The binder covered a largely helical surface of its target, a winged helix-turn-helix transcriptional regulator from a Solirubrobacterales bacterium. This surface combined part of a helix near the N-terminus with the helices of the C-terminal region, and it presented leucines and aromatic rings bordered by charged side chains.

Target sequence: MLYRSVKYKHNSLDAVLAALADPTRRAIAERLTQGPASVSELAEPFQVTLPAIVKQLAVLEHAGLVEHQKDGRVRYFTLIPEPLESVADWLERYGNFWRERFDGLHHYLRSEHETSP

The starting design was a 92-residue minibinder with four helices: SGEEEERVVENIFELLDEGGALAAIVLFAKLQRAAREAEDLDLMYRKFKRLYDAARRMARESAGDPERQKYLRMFANILAGAMRVVERRKAQ

Backbone model:
């Protein structure tokens, strides 16, 4: 009981929401939903300096939403899905729009039907 | 005929179109969870693949609507990521 009630994971709902409050950070996360990206790939669409993107990635990484791996001299960032699940759950609790759209996908993925060739 | 897949893809397009970056982030989290927790890996892969193929086809058919193409391709890319999670699990 004490263990669960006192210790927050680094990626609590409040921390995730705070990290995603900025439009640029949301756009970075949106891009990373589509696969890993380097700093230069992330900077290209925003017309901002590489240091500015690095600063935003540091905020996301501190919140536990991204991690990086080196491939040679280049750092590639990936989005971490588990902390984002709390945001997903929160939105579905309070939003008919979100629930309706995800209900269809959820039912499709959970159905016993097999794809016919 | 794939009508079920097309309805799902259309609903997700509307979600992405109206919900923006947050919708993409939530969709990513949900598909990654589904891939991570799937019990029948072959079935889940085929379902992802059918949605992926439908999204890509619908994007090609939307040449005159670049914003629609963008979101349909985004969904396809998010699905591809979930498919890679399933592939990694099958290799274990």
């Amino acid at each position: 009981m004490l263990y669960r009630s006192v210790k927050y994971k680094h990626n609590s709902l409040d921390a995730v929401l705070a990290a995603l409050a900025d439009p640029t950070r949301r756009a970075i996360a949106e891009r990373l939903t589509q696969g890993p990206a380097s700093v230069s790939e992330l900077a290209e669409p925003f017309q901002v300096t590489l240091p500015a993107i690095v600063k935003q990635l540091a905020v996301l990484e501190h919140a536990g939403l991204v991690e990086h791996q080196k491939d040679g001299r280049v750092r590639y960032f990936t989005l971490i899905p588990e902390p984002l699940e709390s945001v997903a759950d929160w939105l579905e609790r309070y939003g008919n729009f979100w629930r309706e759209r995800f209900d269809g996908l959820h039912h499709y993925l959970r159905s016993e039907h097999e794809t016919s060739p | 005929s794939g009508e079920e897949e097309e309805r799902v893809v259309e609903n997700i397009f509307e979600l992405l179109d109206e919900g923006g970056a947050l919708a993409a982030i939530v969709l990513f989290a949900k598909l990654q969870r589904a891939a991570r927790e799937a019990e029948d890996l072959d079935l889940m892969y085929r379902k992802f693949k059918r949605l992926y193929d439908a999204a890509r086809r619908m994007a090609r058919e939307s040449a005159g609507d670049p914003e629609r193409q963008k979101y349909l391709r985004m969904f396809a890319n998010i699905l591809a990521g979930a498919m890679r999670v399933v592939e990694r699990r099958k290799a274990q």

Binder helix 1 lay along target residues F97 to Y108, while helix 2 crossed from target R26 and T33 to L84, W98 and F102. Helix 3 met the region around target L109, and helix 4 rested against target T33 and Q34. All structures and binding effects described here were computed, and only experiments could confirm them. Each trial altered the binder and was compared with the parent sequence, meaning the best design up to that point.

In trial 1, V26K was predicted to weaken binding greatly. The valine, in binder helix 2, had packed against target A88, W98 and F102, and with lysine there the complex could not be modelled with confidence. Burying a charged amino group among nonpolar side chains is costly because it must shed its water, which probably accounted for the loss. Valine stayed.

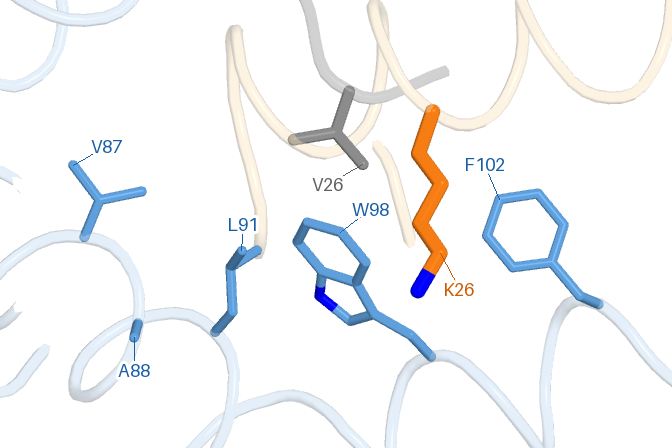
V26K is shown near target A88, W98 and F102, with the old side chain in gray, the new one in orange and target residues in blue. Only one of the repeated predictions is pictured each time, with dashes for its possible hydrogen bonds; the discussion ignores those that don't recur across predictions.

Trial 2 introduced A34Y, which was far superior by the score. The alanine in helix 2 had only grazed target L109. Tyrosine packed against target H106, L109 and R110 and formed hydrogen bonds to H106 and R110, while binder E4 gained packing and a hydrogen bond with target T115. A large ring with a polar tip apparently suited this partly greasy, partly polar patch, which a methyl group had left vacant. This design became the parent sequence.

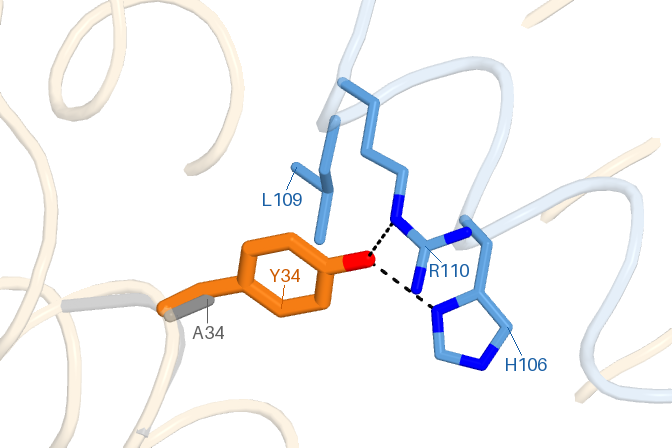
A34Y is shown with target H106, L109 and R110.

A24Y, in trial 3, was expected to reduce affinity. This helix 2 alanine had also made only marginal contact, with target E30 and T33, and tyrosine did pack against E30. However, binder L27 lost its contact with target F102 and binder E4 its hydrogen bond to T115, although binder R50 reached target E114. The ring may have shifted the helices to make room for itself, a reminder that light contact need not mean usable space. Alanine was retained.

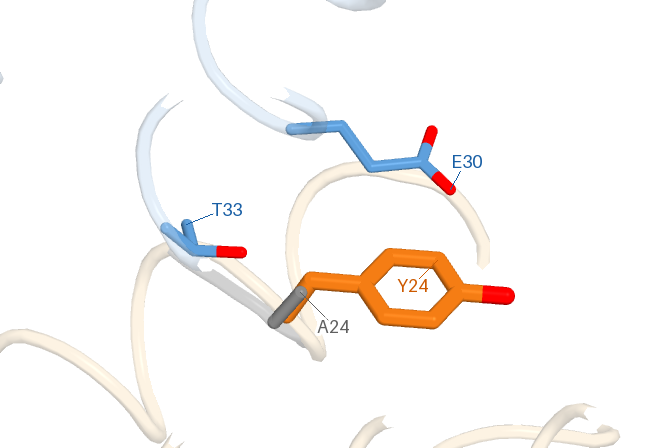
A24Y is shown beside target E30 and T33.

The F28M substitution of trial 4 was far inferior by the score. Phenylalanine in helix 2 had fitted among target T33, L79, P81 and L84, whereas the methionine variant gave no reliable binding arrangement. Methionine is also hydrophobic, but its thin, flexible chain probably could not replace a broad, rigid ring. The parent sequence was unchanged.

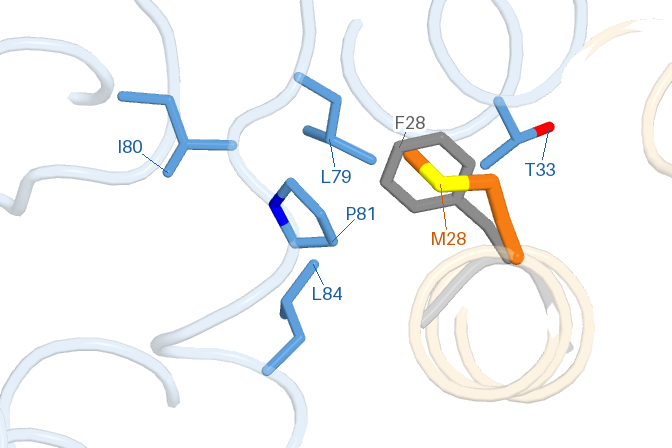
F28M is shown among target T33, L79, P81 and L84.

Trial 5 tested K47M, and binding was predicted to weaken sharply. From helix 3, the lysine had packed against target Y108 and L109 and hydrogen-bonded to the backbone of Y108, L109 and S111, where a target helix ended. Backbone carbonyls at the end of a helix lack their usual partners and readily accept a positive donor. Methionine offered similar length without the amino group, a plausible reason why no convincing complex emerged. Lysine was kept.

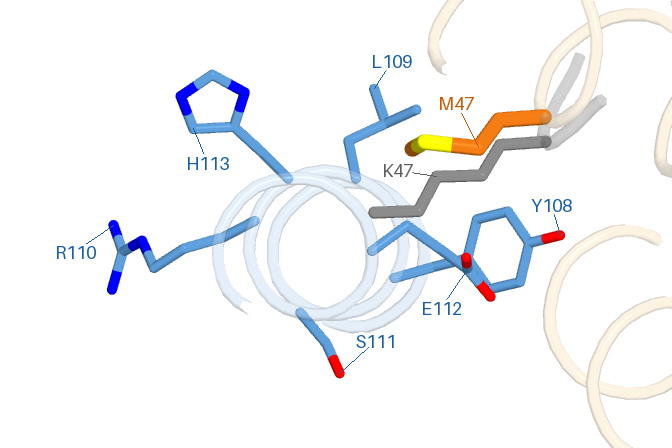
K47M is shown next to target residues Y108 to H113.

With N11Q in trial 6, affinity was expected to improve. Asparagine in helix 1 had just brushed target R101, and the longer glutamine came lightly against target E100, R101, G104 and L105. No firm contact was added, and binder E4 lost its packing on target T115, so the contacts did not explain the gain well. Glutamine's greater preference for helices may have contributed. The substitution was carried forward.

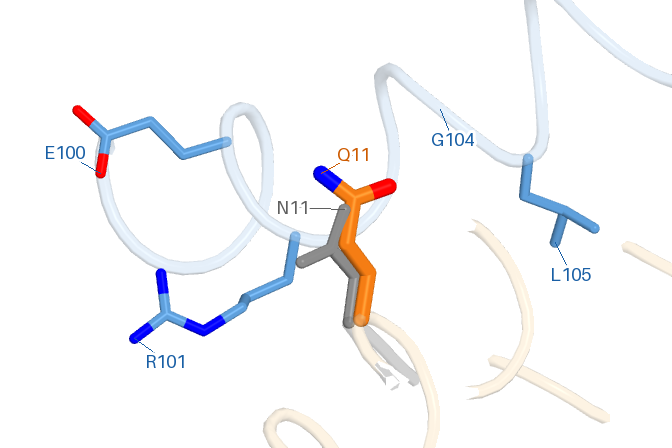
N11Q is shown near target E100, R101, G104 and L105.

Trial 7 combined two substitutions, E18Y/M74I, and the pair was superior by the score. In helix 1, glutamate had packed on target F97 and formed a salt bridge with R101, and tyrosine kept only the F97 contact. In helix 4, methionine had touched target E30 and Q34, and isoleucine touched only Q34. Elsewhere, binder L27 lost contact with target F102, and binder R33 lost its salt bridge to target D89. Aromatic packing against F97 might have helped, but the contacts offered no clear explanation, and neither substitution could be credited alone. Both entered the parent sequence.

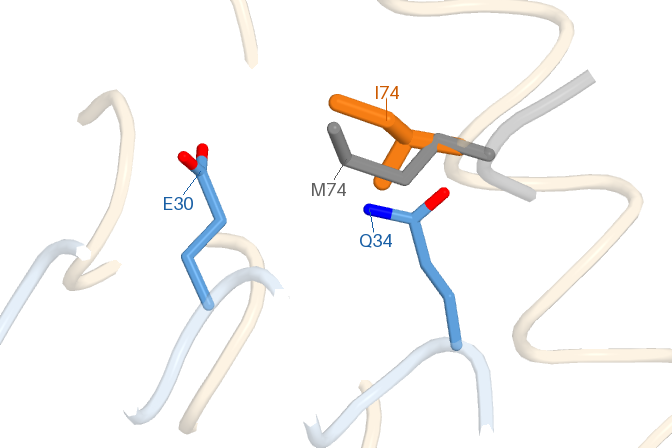
M74I is shown with target E30 and Q34.

Y34A restored the original alanine in trial 8 and was predicted to weaken binding. The hydrogen bonds and packing with target H106 and R110 disappeared, leaving a faint touch on L109. Binder Q11, L27 and M44 picked up contacts, but E4 lost its bond to target T115 and I12 its packing on target F102. The reversal supported the value of tyrosine in this newer background, and it stayed.

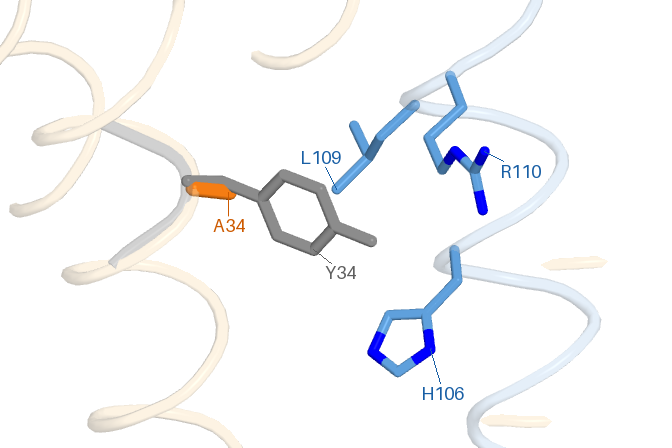
Y34A is shown against target H106, L109 and R110.

In trial 9, Y34H was inferior by the score. Histidine still packed against target H106, L109 and R110 and hydrogen-bonded to H106, but it lacked tyrosine's bond to R110. Peripheral contacts shifted too, with binder L27 and M44 gaining packing while I12 and K47 lost some. The smaller ring seemed unable to span both polar partners, so tyrosine was again retained.

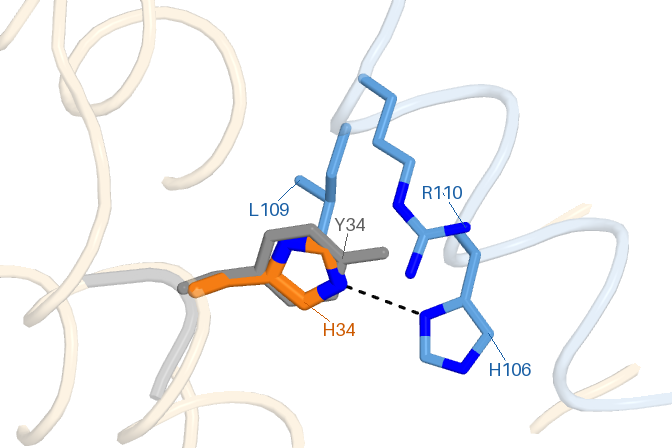
Y34H is shown with target H106, L109 and R110.

F28L, the substitution in trial 10, was expected to reduce affinity severely. Leucine preserved phenylalanine's contacts with target T33 and L79 but did not reach P81 or L84. Binder E4, I12 and K30 also lost interactions, though M44 and K47 gained some. Together with the methionine result, this suggested that the site required ring size and shape as well as hydrophobicity. Phenylalanine remained.

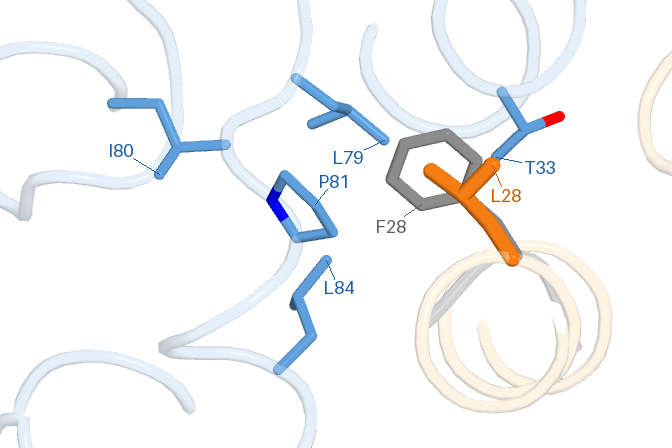
F28L is shown among target T33, L79, P81 and L84.

Trial 11 made the K47Y substitution, which was far inferior by the score. Lysine had bonded to the backbone of target Y108, L109 and S111, but with tyrosine the binder could not be placed confidently. A neutral hydroxyl on a rigid ring presumably could not serve several backbone groups at once. Like methionine, tyrosine lacked the charged tip, and it was discarded.

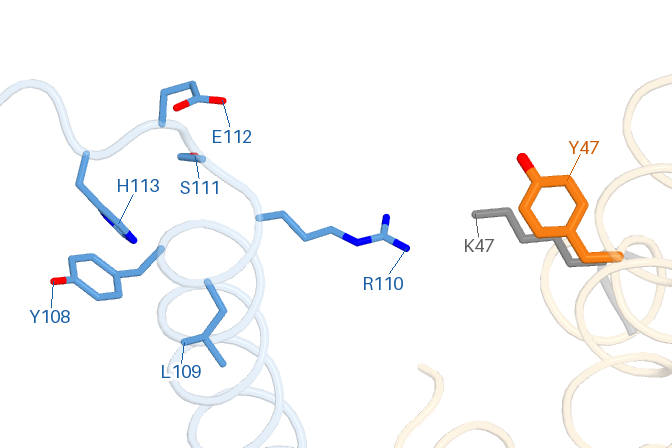
K47Y is shown beside target residues Y108 to H113.

For F28Y in trial 12, predicted binding was essentially unchanged. Tyrosine kept the packing against target T33, L79 and P81, lost that with L84, and added a hydrogen bond to the L79 backbone. Binder Q11 and R33 gained interactions, while K47 lost its packing on target S111. Preserving the ring probably explained why this replacement was tolerated when methionine and leucine were not. The extra hydrogen bond brought no net benefit, and the parent sequence kept phenylalanine.

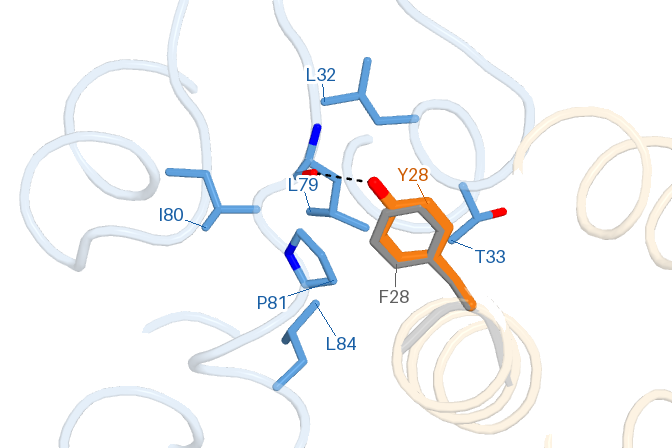
F28Y is shown with target T33, L79, P81 and L84.

G20Y was predicted in trial 13 to weaken binding substantially. The glycine, in the loop between binder helices 1 and 2, had lain at the edge of contact with target E30, and tyrosine found no consistent target partner. Contacts therefore said little about the loss. Glycine can adopt backbone angles that other residues resist, and this short turn may have needed them. It was left in place.

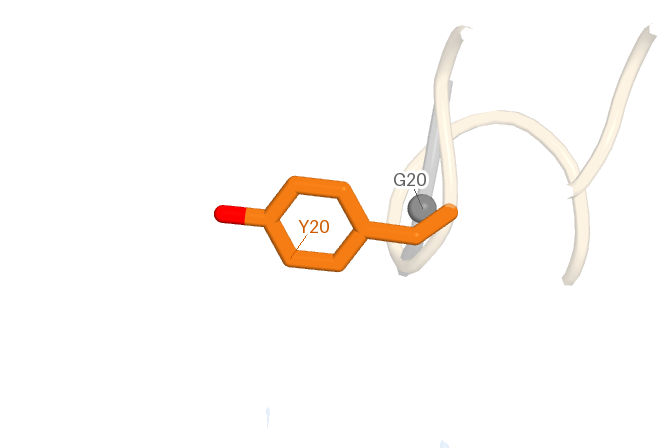
G20Y is shown with no target residue close enough to be drawn.

In trial 14, A23G was expected to enhance affinity. Alanine near the start of helix 2 had packed against target W98, which glycine scarcely touched. Binder R33 regained its salt bridge with target D89, while binder L15 lost contact with target F97. Removing the methyl group may have let the helix settle more comfortably beside the bulky tryptophan, although the contacts did not establish this. The glycine variant became the parent sequence.

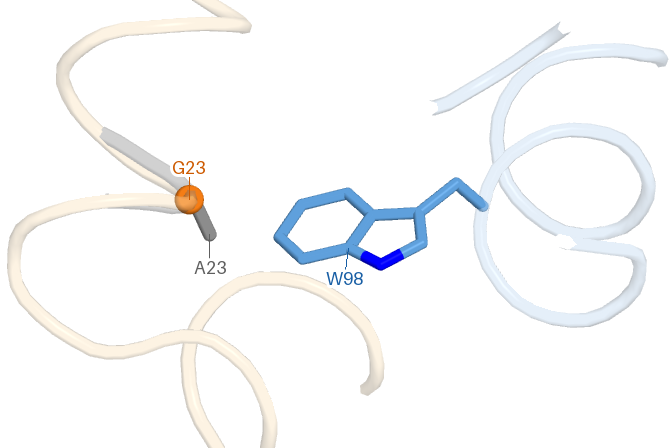
A23G is shown next to target W98.

E5Q, in trial 15, was about level with the parent sequence by the score. Glutamate in helix 1 had both packed on and hydrogen-bonded to target Y108, and glutamine kept only the packing. Binder V8 lost its Y108 contact, while Q11, K47 and R50 gained interactions. Either the changes balanced or the charge and hydrogen bond mattered little here. The substitution was not adopted.

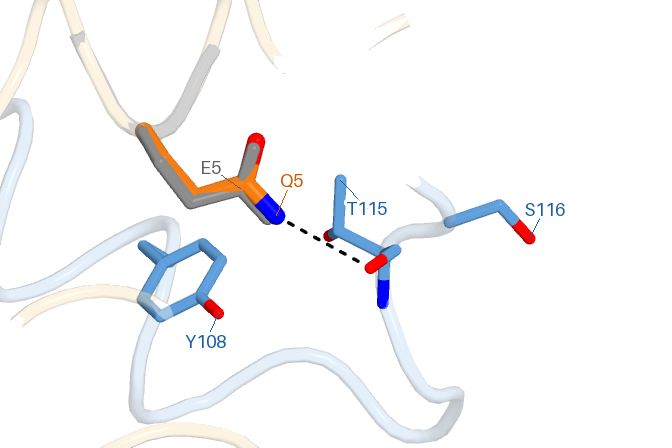
E5Q is shown near target Y108, T115 and S116.

Trial 16 examined Q11H, which left the expected affinity much the same. Histidine packed against target R101, where glutamine had only skimmed E100, R101 and G104. This helix 1 position apparently accepted either polar side chain, and closer contact gave no advantage. Glutamine was kept.

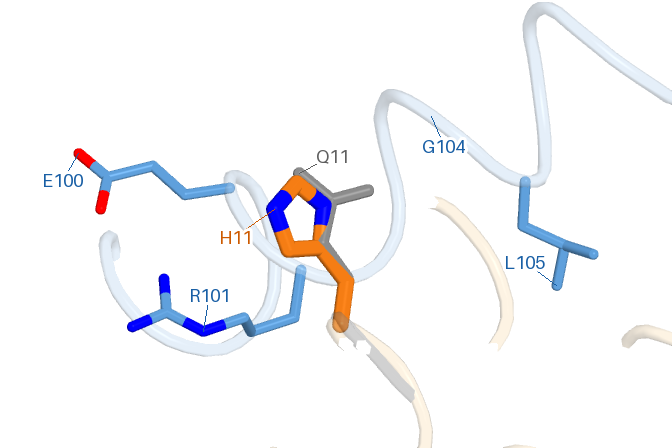
Q11H is shown with target E100, R101, G104 and L105.

The best design overall came from trial 14 and carried N11Q/E18Y/A23G/A34Y/M74I. It was far superior to the starting design by the score, and its interface was predicted with confidence.

Final sequence: SGEEEERVVEQIFELLDYGGALGAIVLFAKLQRYAREAEDLDLMYRKFKRLYDAARRMARESAGDPERQKYLRIFANILAGAMRVVERRKAQ

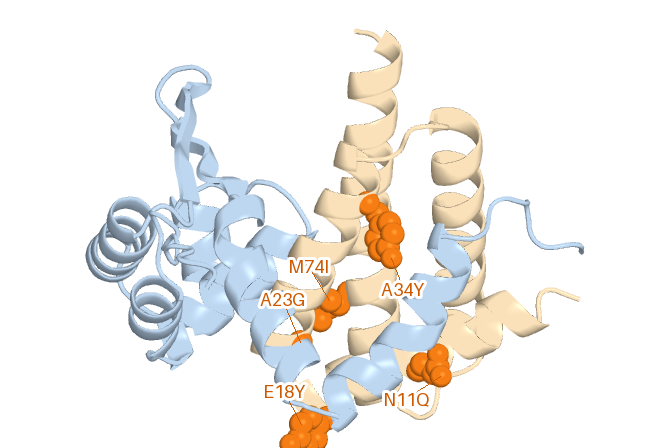
The whole final complex is shown with the target in pale blue, the binder in pale orange and the side chains that differ from the start as orange spheres.

For this target, the predictions favored a binder anchored at four positions. These were a nonpolar valine at 26 against target A88 and F102, a phenylalanine or tyrosine ring at 28 against target T33, L79 and P81, a tyrosine at 34 bridging target H106 and R110, and a lysine at 47 bonding to the backbone at the end of the target helix. Hydrophobic binder residues such as I12, L15, L22 and I25 extended the core, and binder K30, R33 and R36 paired with the acidic target stretch from E82 to E92, although these were not varied.

Around those anchors, the predictions favored glycine at binder positions 20 and 23, glutamine or histidine at 11, and Y18 with I74 as a pair, while position 5 accepted glutamate or glutamine. They argued against a buried charge at 26, a nonaromatic side chain at 28, a smaller residue at 34, loss of the charged tip at 47, and a bulky ring at 20 or 24.